A protein surface rich in leucine, phenylalanine, proline and glycine offers few charges to pair with. A binder has to match its shape with nonpolar side chains and look mostly to exposed backbone for hydrogen bonds. That is the problem at this site, a patch of strands and loops on a bacterial PEP-CTERM sorting domain-containing protein.

The target sequence is: MKTKMRFLRLALFAWLTLCLPAGSWAAITVYFSPQDPVVPVGETFTVDLLADMPTDTVLGWGLDVSFDPSVLSLVEPPAIGPLWTPAPFTMDGDGLAGLAFPLPITGNNILLATLKFEALDPGLSDLLAGATLGDLTEGFPLATGGFAQVNYTAGSVNAVPVPGALLLFGSGLAGLLGLRKRSRK

The starting design, a helical minibinder of 65 residues, is: DEGVIFFIFSQFAESEEEAEEYEKNVKKYVKKHGPEVSPLKVYEEFMEAYENGDYKEYAKNLGKQ

In silico complex, binder last:
Amino acid sequence: MKTKMRFLRLALFAWLTLCLPAGSWAAITVYFSPQDPVVPVGETFTVDLLADMPTDTVLGWGLDVSFDPSVLSLVEPPAIGPLWTPAPFTMDGDGLAGLAFPLPITGNNILLATLKFEALDPGLSDLLAGATLGDLTEGFPLATGGFAQVNYTAGSVNAVPVPGALLLFGSGLAGLLGLRKRSRK
Amino acid sequence: DEGVIFFIFSQFAESEEEAEEYEKNVKKYVKKHGPEVSPLKVYEEFMEAYENGDYKEYAKNLGKQ
């Protein structure tokens, strides 16, 4: 009795692991564009959060977005893409949602949201999108029922210092060149 | 599908109390119609009610259908 139950569990486990690769093909990929920008400190810039949904048709989406607040700051609330009805009660950088109305949405390169950042200090910040496990307000609900399997591709932002001496030197050189040109007249 | 239907309603809940009410009503609806009930019909009806300003009434009555 005990030995038969152990063999049955092992056989089921092996059978299930052999079937898992077929179910691991995510129907939806969420990603950032540009994926890995390099941005000078002090500059504002935008990053688009996009989805490829070639086979799934969704009723909406809800995601968290995270980044390093010591390197980046959102300068305004995220702009939900034009294909979506924005969820009325989520406006921060870690709670984004949109609803597909009047019709469910499918397709590739679908804009979910645009994030506008300022680079605060030098450093590398990851950009991560995801759904909190067990949070039914997050994920990609399907028109056919259930939630899509989603592959979340990370992005990053490399905030680089702007050489202060180079900026001062350039403006001074431009001034000297301007004086020299006037003197030649 | 209870999760999908709750996802829709949760985006319009203004308080935890309202979200709890919606969850209870969704559970009643799914229990009555079965776990395979299509979320698309509920989605379309709720969004139409939202456009008409009636979505809170629709959500309160969901479990009675």
């Amino acid at each position: 009795m005990k030995t038969k139950m152990r063999f049955l569990r092992l056989a089921l486990f092996a059978w299930l692991t052999l079937c898992l690769p077929a179910g691991s093909w995510a129907a939806i990929t969420v990603y950032f564009s540009p994926q890995d920008p390099v941005v000078p400190v002090g500059e504002t810039f935008t990053v688009d959060l996009l989805a490829d949904m070639p086979t799934d048709t969704v009723l909406g989406w809800g995601l968290d977005v995270s980044f390093d607040p010591s390197v980046l700051s959102l300068v305004e609330p995220p702009a939900i893409g034009p294909l979506w009805t924005p969820a009325p009660f989520t406006m921060d950088g870690d709670g984004l949602a949109g609803l597909a109305f009047p019709l469910p949405i499918t397709g590739n390169n679908i804009l979910l949201a645009t994030l506008k950042f300022e680079a605060l200090d030098p450093g590398l910040s990851d950009l991560l999108a995801g759904a909190t496990l067990g949070d039914l307000t997050e994920g990609f609900p399907l028109a056919t029922g259930g939630f899509a399997q989603v592959n979340y591709t990370a992005g990053s932002v490399n905030a680089v210092p702007v050489p202060g001496a180079l900026l001062l030197f350039g403006s001074g050189l431009a001034g000297l060149l301007g004086l020299r040109k006037r003197s030649r007249k | 599908d209870e999760g999908v239907i709750f996802f829709i309603f949760s985006q319009f809940a203004e308080s935890e109390e309202e979200a709890e009410e919606y969850e209870k009503n969704v559970k009643k609806y799914v229990k009555k119609h079965g776990p395979e009930v299509s979320p698309l019909k509920v989605y379309e009806e709720f969004m139409e009610a939202y456009e008409n300003g009636d979505y809170k009434e629709y959500a309160k009555n969901l479990g009675k259908q």

Every structure here, and every statement about binding, comes from computation rather than measurement.

At the start, V4 in the binder's first helix lies against target P141, G145, G146 and F147, while binder F7 covers the target strand from G60 to W61 and G62, along with L99 and nearby loop residues. From the third helix, binder Y43 meets target L59, and M47 meets target F101. Each round makes substitutions in the running best, initially this design, and compares the result with it.

Round 1 tries Y43M, and the design ranks about the same. The tyrosine touches target L59 and hydrogen-bonds to the backbone of A100. Methionine gives up that bond but lies against target L59, L99, A100 and F101, so broader nonpolar contact may make up for it. The starting design stays.

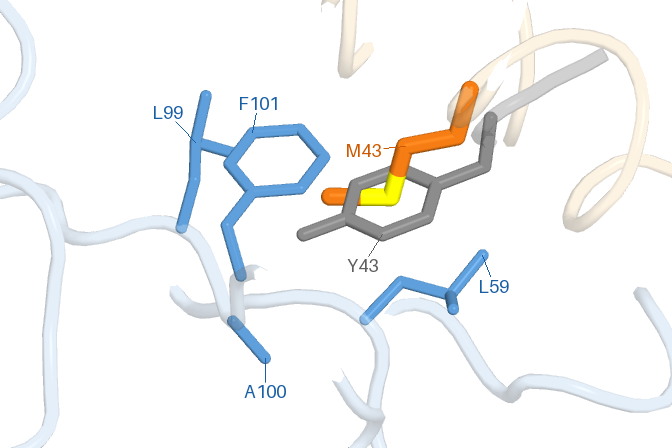
Y43M beside target L59, L99, A100 and F101, with the old side chain in gray, the new one in orange and target residues in blue. These views use one predicted model apiece and draw its polar contacts as dashes; the discussion ignores those that don't recur across predictions.

Round 2 makes E20K, and predicted affinity is higher. Neither side chain at this second-helix position holds a contact with the target. Elsewhere, binder I8 and F46 reach target L99 and Y43 reaches L103, while F7 loses G62 and Q11 loses L99. The charge reversal may act indirectly, though the contacts do not show how. This design becomes the running best.

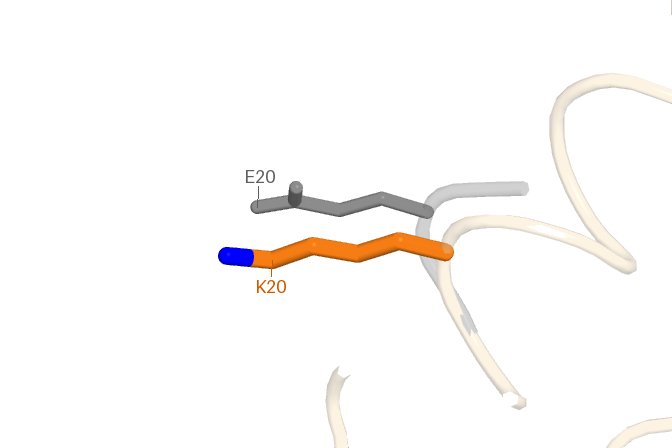
E20K, with no target residue near enough to draw.

With I8M/E16M/P39L in round 3, the modelled interaction gets much weaker. Binder M16 gains target M91, but M8 loses the isoleucine's contact with L99. The proline at 39 rests on target G145, whereas leucine only brushes the loop from L142 to G145. Any of these changes could be responsible, and none is kept.

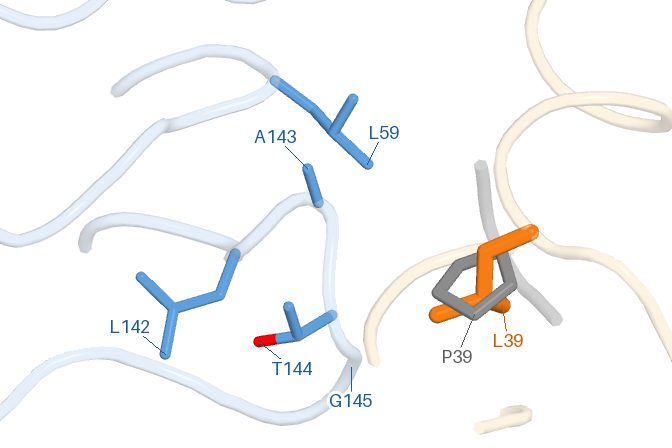
P39L near target L59 and the L142 to G145 loop.

Round 4, E14R/P39Q/L40F, ranks far lower. Locally each substitution looks useful: R14 settles against target F89, Q39 trades the G145 contact for a hydrogen bond to the backbone of A143, and F40 meets L59 and P104 more fully than leucine does. Yet binder I8 leaves target L99, and Y43 leaves L103 and P104. New contacts have to be weighed against those that disappear.

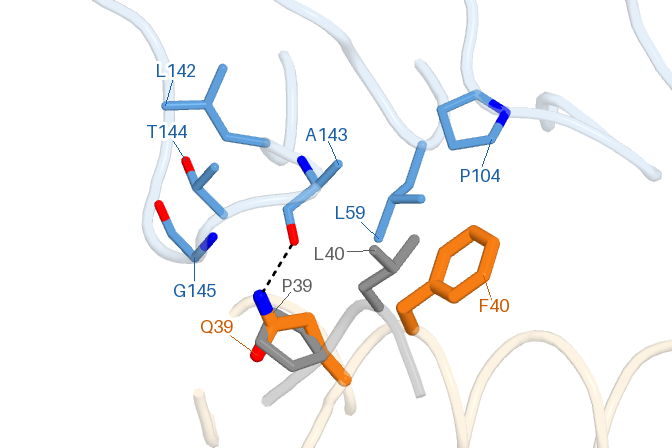
P39Q and L40F with target L59, P104 and L142 to G145.

V4Y/E14R/S15T, in round 5, is strongly disfavored by the calculation. The complex cannot be placed reliably, so there are no new contacts to read. Binder E14 and S15 only graze target F89 beforehand, whereas V4 sits among P141, G145, G146 and F147. Crowding by the large tyrosine is a plausible cause, but it is not tested alone.

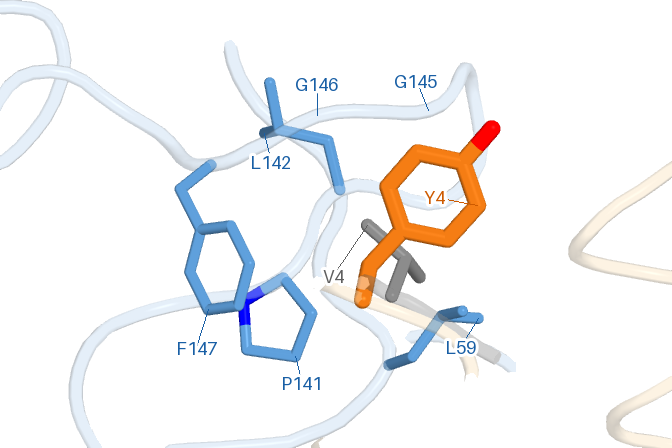
V4Y, drawn with target L59, P141, L142 and G145 to F147.

In round 6, L40E is predicted to impair binding severely. The leucine lightly touches target L59, P104 and A143, and glutamate keeps only the faint A143 contact. Binder Y43 again loses target L103 and P104, and I8 loses L99. In this setting, a charge beside a nonpolar patch may disturb how the third helix sits.

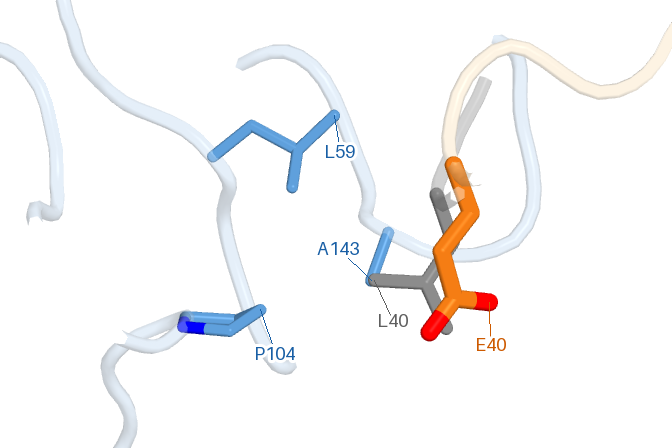
L40E with target L59, P104 and A143.

Round 7 tests Y43S, and predicted affinity is lower. Tyrosine spans target L59, A100, L103 and P104 and bonds to the A100 backbone, while the short serine scarcely reaches L59. Methionine, tolerated here in the starting design, still covers the surface, which suggests that lost bulk matters more than the lost hydrogen bond.

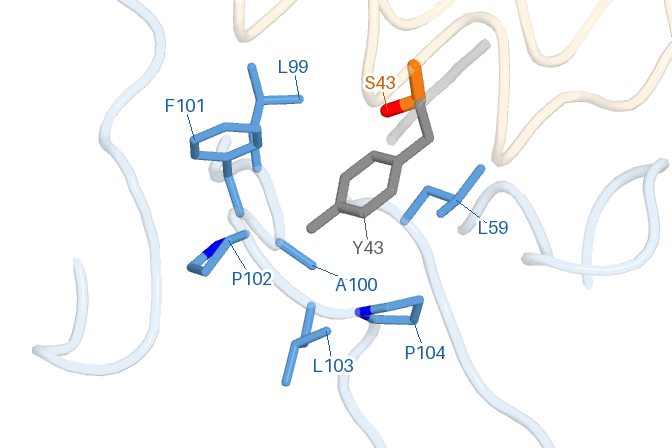
Y43S facing target L59 and the stretch from L99 to P104.

Round 8 introduces V26S, which ranks far lower. This second-helix position makes no lasting target contact with either side chain, yet binder I8 and Y43 lose partners at target L99, L103 and P104. Valine may help hold the binder's helices together in a way that small, polar serine cannot, but the interface contacts cannot confirm this. The running best still carries only E20K.

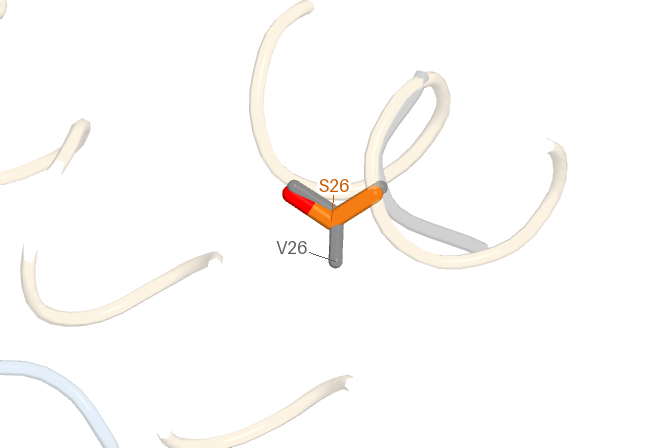
V26S, with the old binder laid onto the new pose and no target residue close enough to show.

F6Y/Q11M/F12Y leaves predicted affinity essentially unchanged in round 9. Binder Y6 keeps target L136. Y12 keeps P88 and L99 and adds hydrogen bonds to T85. M11 exchanges the glutamine's bond to the T137 backbone for contact with target A87, A97, G98 and L99, while binder I8 loses L99. The gains and losses may cancel, and the set is not carried forward.

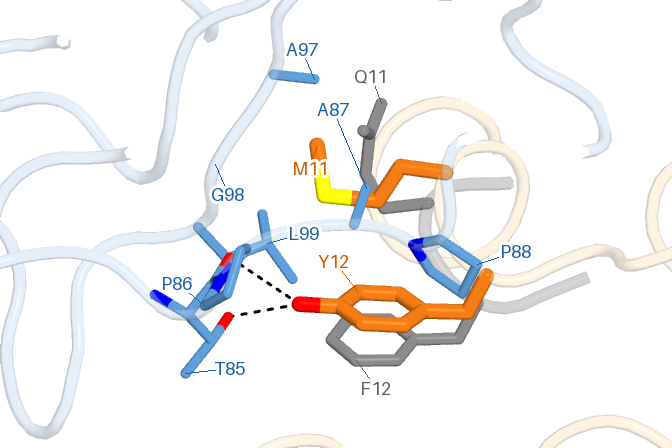
Q11M and F12Y with target T85 to P88 and A97 to L99.

Round 10 combines L40E/Y43S/E44T/E51Q, and the modelled interaction gets stronger. Binder E40 now lies against target L59 and P104, S43 keeps L59, T44 skims F101 and P102, and Q51 retains F101. In the first helix, F7 regains target G62, Q11 regains L99 and I8 meets L59.

L40E and Y43S are each disfavored alone, so their effects clearly depend on context. Removing the tyrosine may let the third helix settle with the glutamate's carbon chain against the target, though E44T and E51Q could matter as much. All four enter the running best.

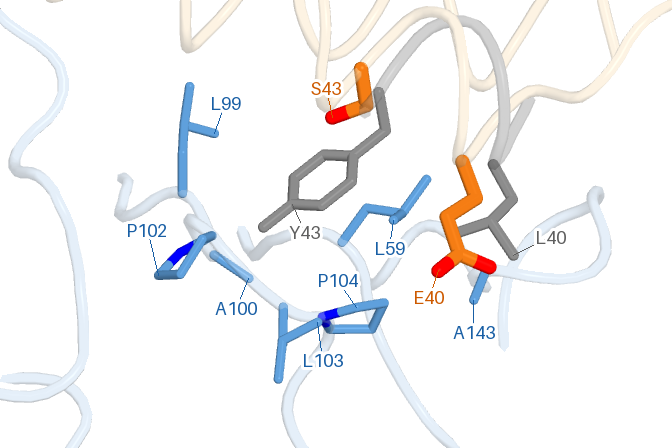
Y43S and L40E with target L59, L99, A100, P102 to P104 and A143.

After S10A/P35D/E40L/S43K in round 11, predicted affinity is much lower. Binder K43 keeps target L59 and hydrogen-bonds to the backbone of A100 and P102, but L40 holds only P104, and I8 also loses L59. A10 remains at the edge of target T137, and D35 stays off the interface. The added bonds do not rescue the set, perhaps because L59 is less well covered.

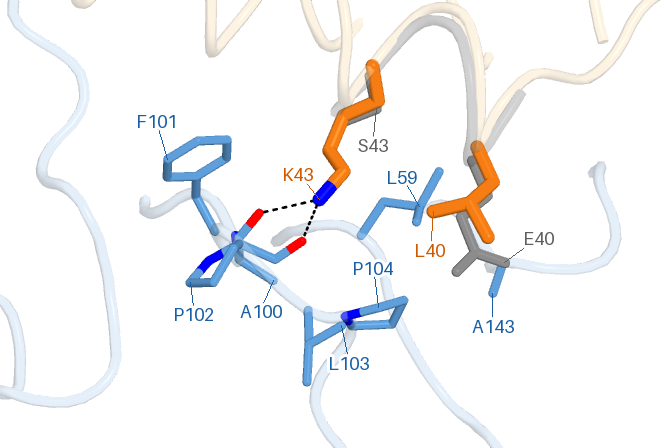
S43K and E40L with target L59, A100 to P104 and A143.

Round 12 brings I8M/E16V/Y50E, and the design ranks far lower. Binder M8 touches both target L59 and L99, but V16 loses a faint contact with M91, and E50 gives up the tyrosine's contact with P88. Aromatic rings sit well against proline, so that loss may count. I8M has now appeared in two disfavored sets, though never alone.

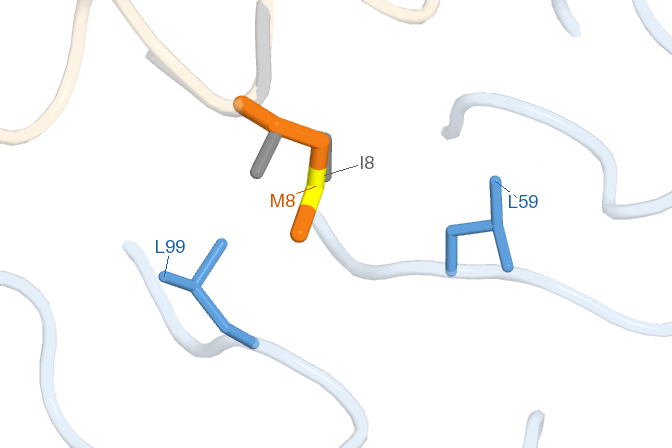
I8M with target L59 and L99.

N25S/M47F/Y55H, in round 13, is predicted to improve binding. Methionine at 47 touches target T85, L99 and F101, whereas phenylalanine concentrates on F101 and P102. Binder F12 and F46 also gain target F101, as E48 and Q51 let it go. S25 and H55 hold no target contact. An aromatic cluster around F101 is an appealing explanation, although M47F is not isolated. All three substitutions join the running best.

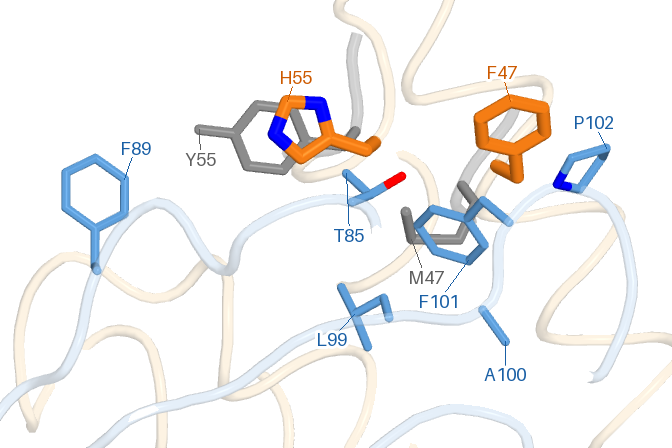
M47F and Y55H with target T85, F89 and L99 to P102.

Round 14 tries I8V/E14S/S15V/E40Y, and the modelled interaction becomes far weaker. Binder Y40 keeps target L59 and P104 and adds a bond to the P102 backbone, while positions 14 and 15 keep their partners. However, V8 moves from target L59 to F101, S43 loses L59, and F12 and F46 both leave F101. Breaking up the aromatic cluster may be the cost.

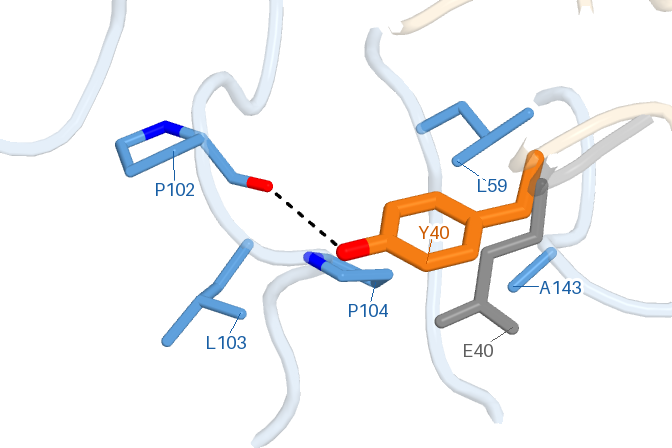
E40Y with target L59, P102 to P104 and A143.

The calculation heavily disfavors D1T/V4H/S43F in round 15. Binder D1 touches target G145 and bonds to the G146 backbone, and threonine does neither. H4 keeps the valine's partners and forms its own bond to G146. F43 stays on target L59, but binder E40 loses both L59 and P104, possibly displaced by the neighboring ring.

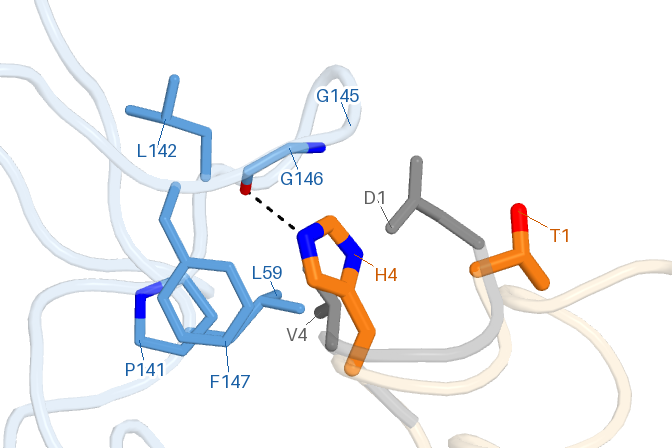
V4H and D1T with target L59, P141, L142 and G145 to F147.

In round 16, S10V/F12L/F46I ranks far lower. Binder V10 makes fuller contact with target T137, and L12 and I46 still reach F101, but L12 no longer covers P88 and E40 loses L59. Aliphatic side chains may be poor replacements for flat rings on this surface, though the substitutions are not separated.

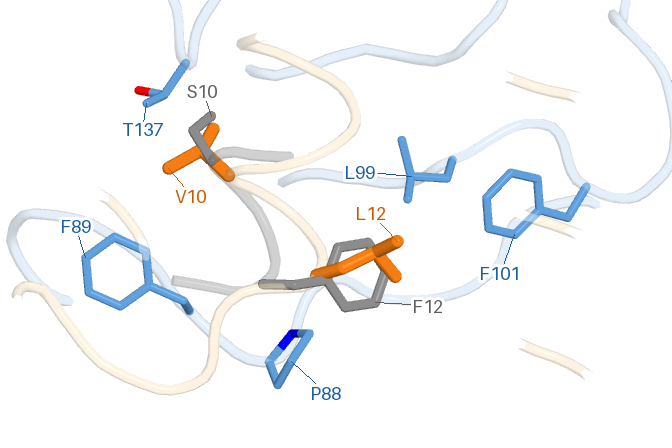
F12L and S10V with target P88, F89, L99, F101 and T137.

The best design overall is the one from round 13, carrying E20K/N25S/L40E/Y43S/E44T/M47F/E51Q/Y55H. It ranks far higher than the start, and its interface is predicted with confidence.

Its sequence is: DEGVIFFIFSQFAESEEEAKEYEKSVKKYVKKHGPEVSPEKVSTEFFEAYQNGDHKEYAKNLGKQ

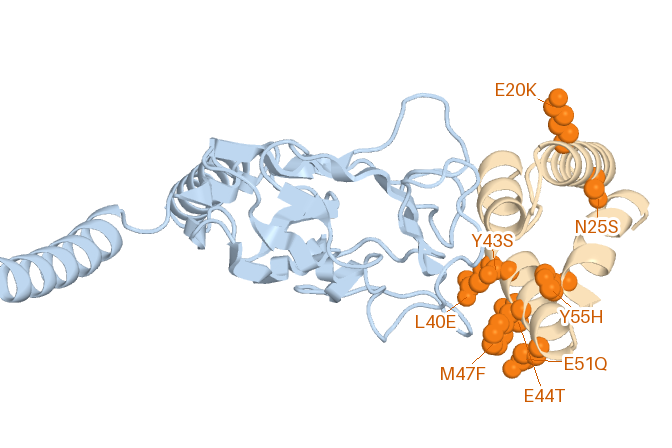
The whole final complex, with the target in pale blue, the binder in pale orange and side chains that differ from the start as orange spheres.

The predictions favor a binder that covers this site with well-fitted nonpolar side chains and a few backbone hydrogen bonds. In the first helix, that means a compact V4 against target P141 and G145 to F147, an aromatic F6 on L136, and I8 on L59. Binder F7 has the broadest footprint, spanning target G60 to G62, L99 and F147, although it is never varied. Binder D1 and Q11 supply the bonds to target G146 and T137, and Q11's appears replaceable by nonpolar contact.

On the other side of the site, the favored design places aromatic rings at binder positions 12, 46 and 47 around target F101, with F12 also covering P88. Binder E40 and a small S43 serve target L59 and P104, but are favored only when introduced together, alongside T44 and Q51. Away from the interface, the calculation prefers lysine to glutamate at 20 and valine to serine at 26.

The predictions argue against a small polar residue at 26 and against making either L40E or Y43S alone. Less firmly, since these changes come in groups, they warn against large rings at 4, replacing I8 or P39, and trading away the aromatics at 12, 46 and 50. An extra hydrogen bond is no assurance of higher predicted affinity when contacts with target L59, P104 or F101 are lost along the way.